The starting design was an 88-residue, three-helix minibinder set against fructose-bisphosphate aldolase from Micromonosporaceae.

Target sequence: MLHDIGTQRRLTRLVPHTSAALWLPLDDGLISGPEDHLRDLRQFLTRDVVEPVTAVLGFRGALRSCHRELTRTPTIMNLTASTTLGEHTRKVVVGRVADAVRDGAEAVACHINVTSAYEGEQLEILGRLVSEADAYGMPVIAMAYPRGRHPDGTDDNHLALRERDPDEFAVLVRHGVRAAVELGASAVKTIYTGTVESFRTVVECAMDVPVLIAGEKLIDEGEAMAKAQYAIRAGAAGVAFGRQIFARGEPGPFVQKLRTGMDDCWAERNRTVTSVPPRSSALLGGS

Starting binder: NAQDERDKAALEALLAEVQENGDPGNAMVPEIKRTIRLGISTLEKKKANRENGLDPARQARLSATFGRTMADLAFLLELYAGYVAAKQ

Predicted starting complex, target first:
Amino acid sequence: MLHDIGTQRRLTRLVPHTSAALWLPLDDGLISGPEDHLRDLRQFLTRDVVEPVTAVLGFRGALRSCHRELTRTPTIMNLTASTTLGEHTRKVVVGRVADAVRDGAEAVACHINVTSAYEGEQLEILGRLVSEADAYGMPVIAMAYPRGRHPDGTDDNHLALRERDPDEFAVLVRHGVRAAVELGASAVKTIYTGTVESFRTVVECAMDVPVLIAGEKLIDEGEAMAKAQYAIRAGAAGVAFGRQIFARGEPGPFVQKLRTGMDDCWAERNRTVTSVPPRSSALLGGS
Amino acid sequence: NAQDERDKAALEALLAEVQENGDPGNAMVPEIKRTIRLGISTLEKKKANRENGLDPARQARLSATFGRTMADLAFLLELYAGYVAAKQ
């Protein structure tokens, strides 16, 4: 029971009961390169960017370099890495749970690129990290996405399937999420499926394990806000938006707006409506 | 049943209106359309289940999915109305 208390206390800071979680992944500086706002994270992590977020996710060295900017912010230490200079879907272990404990992180994270040639090795990594983390009362965050490789070497995130058939894409996504849950992940970060109902099935298949969505490639602010709200409506615990925040010209104003919009949606997320189609929409200017 | 046919007709009309009058540059419009199509598809599955030897448990699940889909559609349309109002 004392072992379980440590995990529960840390997880509550990452996934609070009173609001949607807003995680800011900053690991792209390693993975994709330190461009634009990622060139110097200490300059990027202003009060306006940091204050609205629930947690920051990054690699050990970046979290250490930014400790002053993150004094009051929960951190998640990513323990698996690759770069786009090499084989992006092949994630390897780059740290231990004890390293995260020493540095005061609230959790560790690892990737599971389901549908990749390296899926089996990454399932093994998650299983081992969960066993290691249990010794410290540390949550483990699984970043479980459908992510294979096209013949040209680029990522295959199965987005053509998502566009064509959200329900069929959701079969793939919830399988990956359930694999992470069954290996003992404390929370799962995954990909939105294209309708609220299809993603609701992903959340259901995670049972009592919280699920968050990734932000994916940069899109319009309104679309990114709506995606966060759709995920919350579907039962997600929140979002983990990296590029949706740091790839904008003015990240601070957007993060503050995102926090407000997510909090508003969180208050209404369980609102029930009768099974009657909407008849008129002010949205369209028609009656 | 007759209610399902009326609901399907209403959703087909709404889909046509969104296709004609939705802001083509707004990324919410594709999800609104997908949600309407899911509603229509769910009603078609309910009809097929009735015609192919009714499975009452499946019919109940499809009805629950339809109800949730209609609530989701109302939610999406409300967000879109806020977007349109802000752009005015």

Binder helices 2 and 3 lay across target residues Y192 to R200 and the target helix running through E223, Y230 and R233. Helices 1 and 3 also met the target's C-terminal tail, around P277 to L284. None of these binders was made or assayed, so structures and outcomes alike are predictions. All mutations were in the binder, and each design was compared with the working design, the best one up to that point.

## Design 1: F66L/D72P

The predicted effect of F66L/D72P was strongly unfavorable for binding. Both sites lay in helix 3, where binder F66 had rested on target P277 and binder D72 had formed salt bridges with target R200 and R233. The mutant could not be placed reliably. Proline removes the charge and tends to break a helix, making it the likelier culprit, although the mutations were not separated.

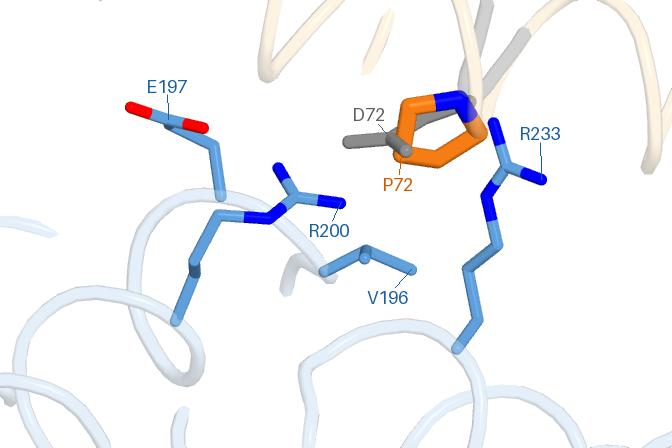
D72P laid onto the earlier pose near target V196, E197, R200 and R233, with the old side chain gray, the new one orange and target residues blue. Dashes in these pictures mark polar contacts in a single prediction; a bond that most other predictions lack is treated as absent in the text.

## Design 2: R34E/A71R

Following R34E/A71R, the complex showed severely impaired predicted binding. Binder R34, in helix 2, had hydrogen-bonded to the backbone of target G194, and the backbone of binder A71, in helix 3, to target R233. No convincing pose remained. Glutamate cannot replace arginine as a hydrogen-bond donor, and a new arginine might repel target R233, so either could have contributed.

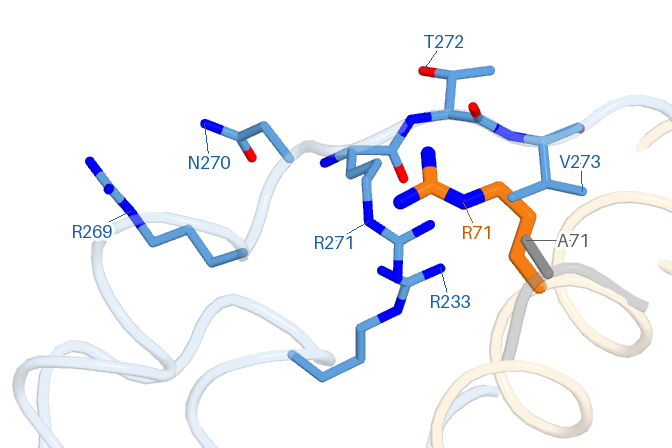
A71R laid onto the earlier pose, beside target R233 and R269 to V273.

## Design 3: A2S/L76A

The modelled interface after A2S/L76A was plausibly far more stable. Binder position 2 had no lasting target contact either way, while position 76, in helix 3, lay against target Y230 before and after. Target P277 exchanged binder D7, L11 and M70 for L73 and L77. The smaller alanine may have let helix 3 settle more comfortably against the tyrosine ring, though a contribution from the serine cannot be excluded. Both mutations entered the working design.

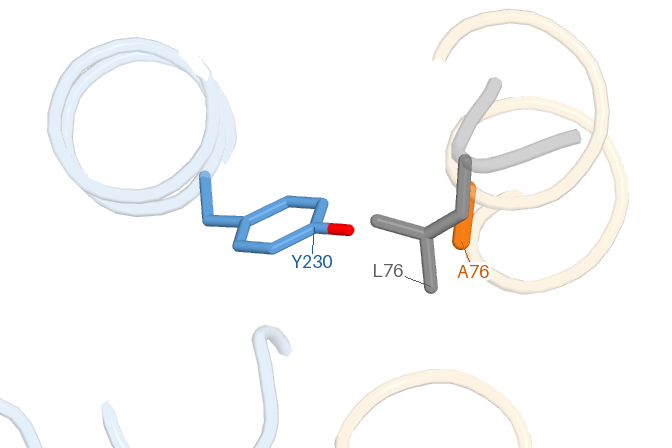
L76A beside target Y230.

## Design 4: N21R/R34K

The computed effect of N21R/R34K was unfavorable for binding. Binder position 21, in helix 1, stayed against target L284. In the working design, binder R34 both paired with target E163 and hydrogen-bonded to the backbone of target G194. Lysine kept the salt bridge and a contact with target P166 but lost the glycine. This suggests that arginine's broad guanidinium group offered something beyond charge.

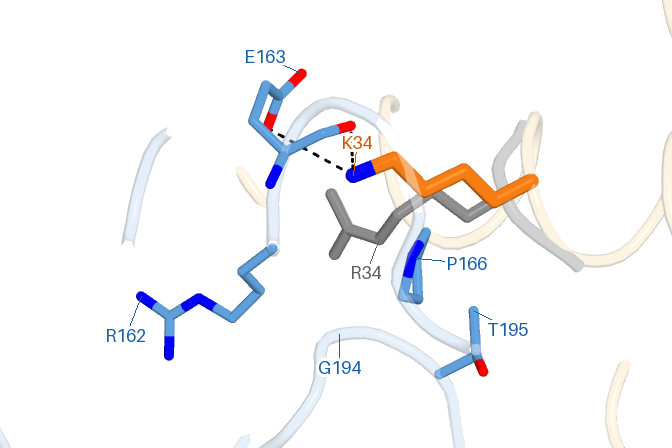
R34K among target R162, E163, P166, G194 and T195.

## Design 5: E31Y/V84A

Following E31Y/V84A, predicted binding was badly impaired. Binder E31, in helix 2, had hydrogen-bonded to target Y192 and touched target Y230, whereas binder V84, near the end of helix 3, only grazed target A282. The mutant found no dependable pose. A further aromatic ring may have crowded the two target tyrosines while removing a good partner for a hydroxyl group.

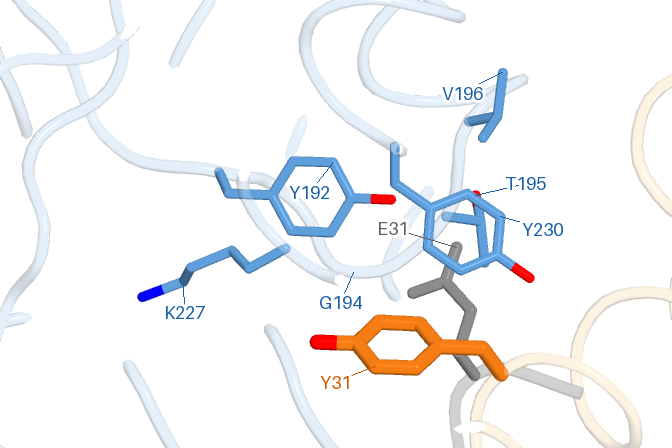
E31Y near target Y192, V196, K227 and Y230.

## Design 6: A64E/T69I

After A64E/T69I, the computed interface was plausibly more stable. In helix 3, binder position 64 remained without a steady partner, but I69 settled against target E197, which threonine had only brushed. The pose shifted, bringing binder Y83 onto target D220 and giving up contacts with target V276, P277 and L284. Isoleucine may have covered the glutamate's methylene groups better, although its effect was not isolated. Both mutations were carried forward.

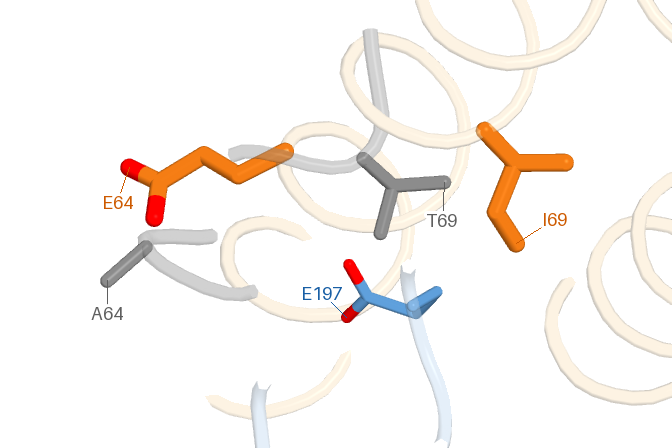
T69I and A64E with target E197.

## Design 7: L38E/A71P

The predicted effect of L38E/A71P was favorable for binding. Binder L38, in helix 2, had leaned on target T195 and E197. Glutamate kept both contacts and added a hydrogen bond to the threonine, while also coming against the like-charged target D167. Binder P71, like the alanine before it, only skimmed the target.

A polar side chain may have suited this polar patch. Still, the contacts explain the gain only partly, since binder E31 lost a hydrogen bond to the backbone of target V196, and binder K87 lost a salt bridge with target D220. Both mutations joined the working design.

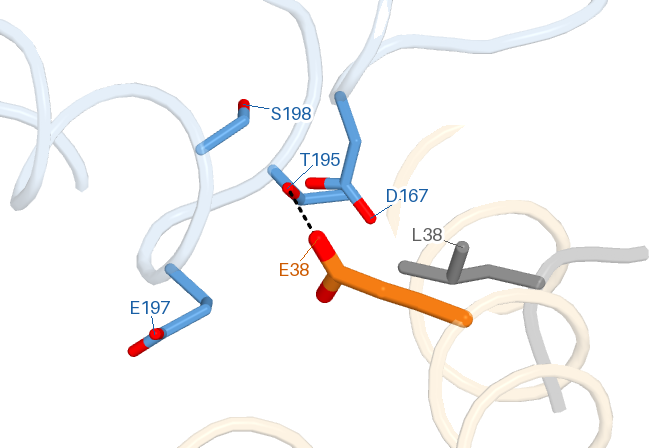
L38E among target D167, T195, E197 and S198.

## Design 8: P71G/A76Q

Following P71G/A76Q, the modelled complex showed impaired binding. Binder G71 gained a backbone hydrogen bond to target R233, and binder Q76 still met target Y230. However, binder M28 left target E223, and binder E38 left target D167. The longer glutamine may have nudged neighboring helix 2 away, or glycine may have loosened helix 3.

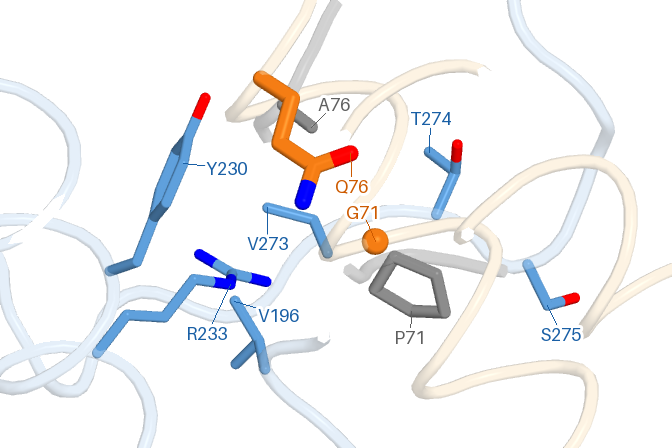
P71G and A76Q with target V196, Y230, R233 and V273 to S275.

## Design 9: L54N/A76Q

The predicted interface after L54N/A76Q was plausibly less stable. Binder position 54, in a loop, made no consistent target contact as either residue. Glutamine again took alanine's place on target Y230, and binder E38 again parted from target D167. Binder P71 was retained this time, which pointed suspicion toward the glutamine.

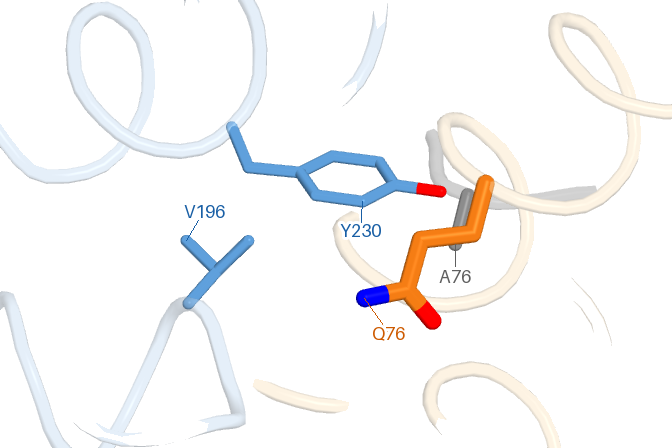
A76Q beside target V196 and Y230.

## Design 10: A76Q/G82A

A76Q/G82A was computed to be strongly unfavorable for binding. Binder position 82, late in helix 3, engaged no target residue steadily before or after. Binder Q76 stayed on target Y230, but binder N26 and M28 lost target E223, and binder R34 lost its packing against target E163. Extra bulk at the tyrosine could have disturbed the seating of helix 2.

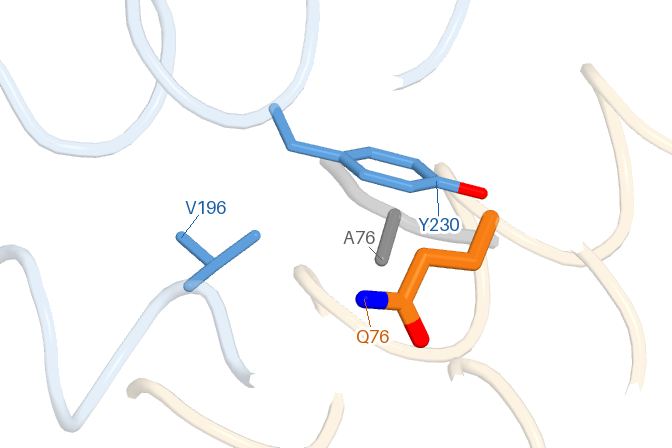
A76Q with target V196 and Y230.

## Design 11: Q19E/L54N

Following Q19E/L54N, predicted binding was greatly impaired. Neither binder site, in helix 1 or the loop, held a target contact in either design. Yet binder N26, A27 and M28 all lost interactions with target E223, including a backbone hydrogen bond from the alanine, while binder R68 gained packing on target E197. The effect was presumably indirect, and the contacts do not reveal its cause.

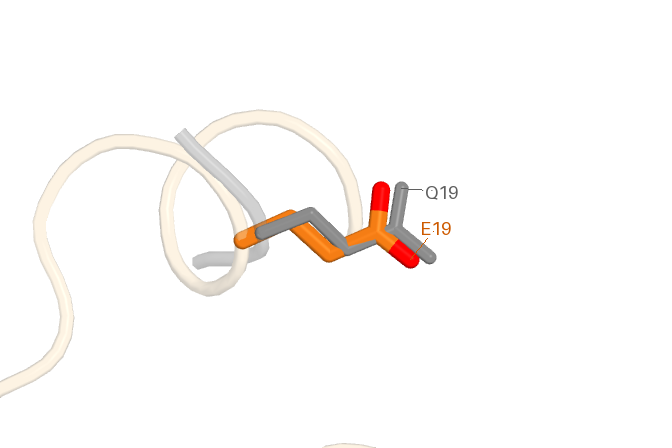
Q19E with the old binder laid onto the new pose and no target residue near enough to draw.

## Design 12: E17F/L79Y

The modelled interface after E17F/L79Y was plausibly far less stable. Binder E17, in helix 1, had touched target L284, and binder L79, in helix 3, had nestled among target A226, Q229 and Y230. No trustworthy pose emerged. A niche that fitted leucine may have been too tight for a rigid tyrosine, though the phenylalanine could share the blame.

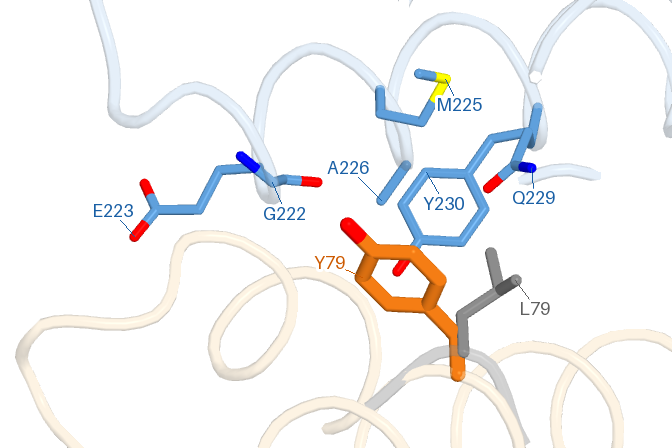
L79Y laid onto the earlier pose, near target G222, E223, M225, A226, Q229 and Y230.

## Design 13: Q59M/A76Q

The expected effect of Q59M/A76Q was strongly unfavorable for binding. Binder position 59, early in helix 3, had no steady partner either way. Binder Q76 kept target Y230, while binder M28, R34 and E38 lost packing on target E223, E163 and D167, respectively. The losses ran along helix 2, again consistent with crowding by glutamine.

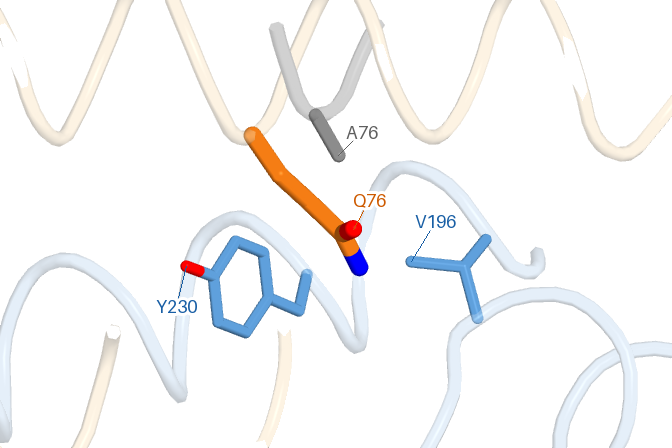
A76Q next to target V196 and Y230.

## Design 14: A16Q/A76Q

Following A16Q/A76Q, the complex showed much poorer computed binding. Binder position 16, in helix 1, remained without a lasting contact. With glutamine on target Y230, binder N26 and M28 again lost target E223, and binder R34 its packing on target E163. A76Q was never tried alone, but its recurrence with different companions made it the likely common liability.

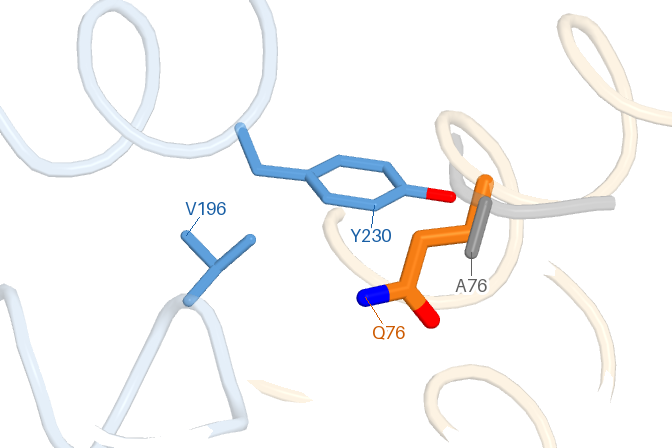
A76Q near target V196 and Y230.

## Design 15: M28F/E31F

After M28F/E31F, the predicted interface was plausibly far less stable. In helix 2, binder M28 had lain over target E223 and A226, and binder E31 had hydrogen-bonded to target Y192. The mutant could not be positioned with confidence. Phenylalanine offers neither methionine's flexibility nor glutamate's hydrogen bond, and either loss may have mattered.

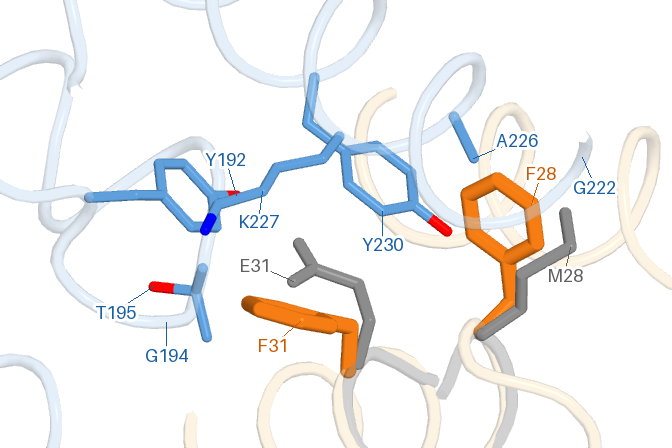
E31F and M28F laid onto the earlier pose, near target Y192, G222, A226, K227 and Y230.

## The final design

Design 7 was the best overall, carrying A2S/L38E/A64E/T69I/A71P/L76A. Its interface was confidently modelled, and its predicted binding was far better than that of the start.

Final binder: NSQDERDKAALEALLAEVQENGDPGNAMVPEIKRTIREGISTLEKKKANRENGLDPARQARLSETFGRIMPDLAFALELYAGYVAAKQ

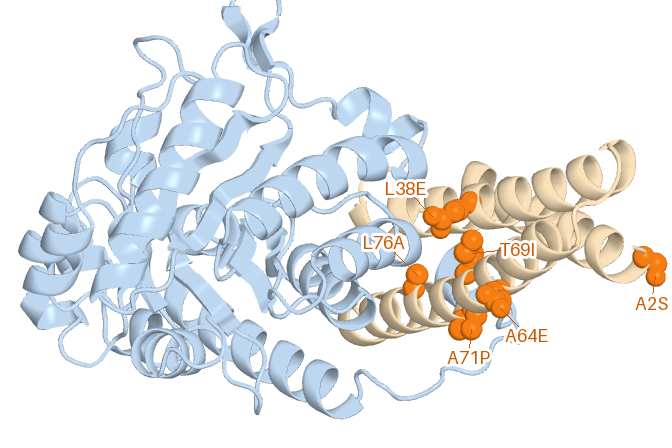
The final complex, with the target pale blue, the binder pale orange and side chains that differ from the start as orange spheres.

The predictions favored an interface carried by binder helices 2 and 3. Against target A226 to R233, they favored aromatic F75, small A76 and aliphatic L79 on the binder. Nearby, binder D72 paired with target R200 and R233, while binder R68 and I69 met target E197 with charge and nonpolar packing, respectively.

On helix 2, the favored arrangement put binder A27 and flexible M28 against target E223, and binder E31 in a hydrogen bond with target Y192. Binder R34 spanned target E163 and G194, and polar binder E38 reached target T195.

Because mutations came in pairs, individual preferences remain inferences. The predictions argued against leucine or glutamine at binder position 76, aromatic rings at 31 and possibly 28 or 79, and replacing the arginine at 34. Proline was tolerated at the lightly engaged binder position 71, but appeared best avoided at 72, where the target's arginines called for an acidic partner.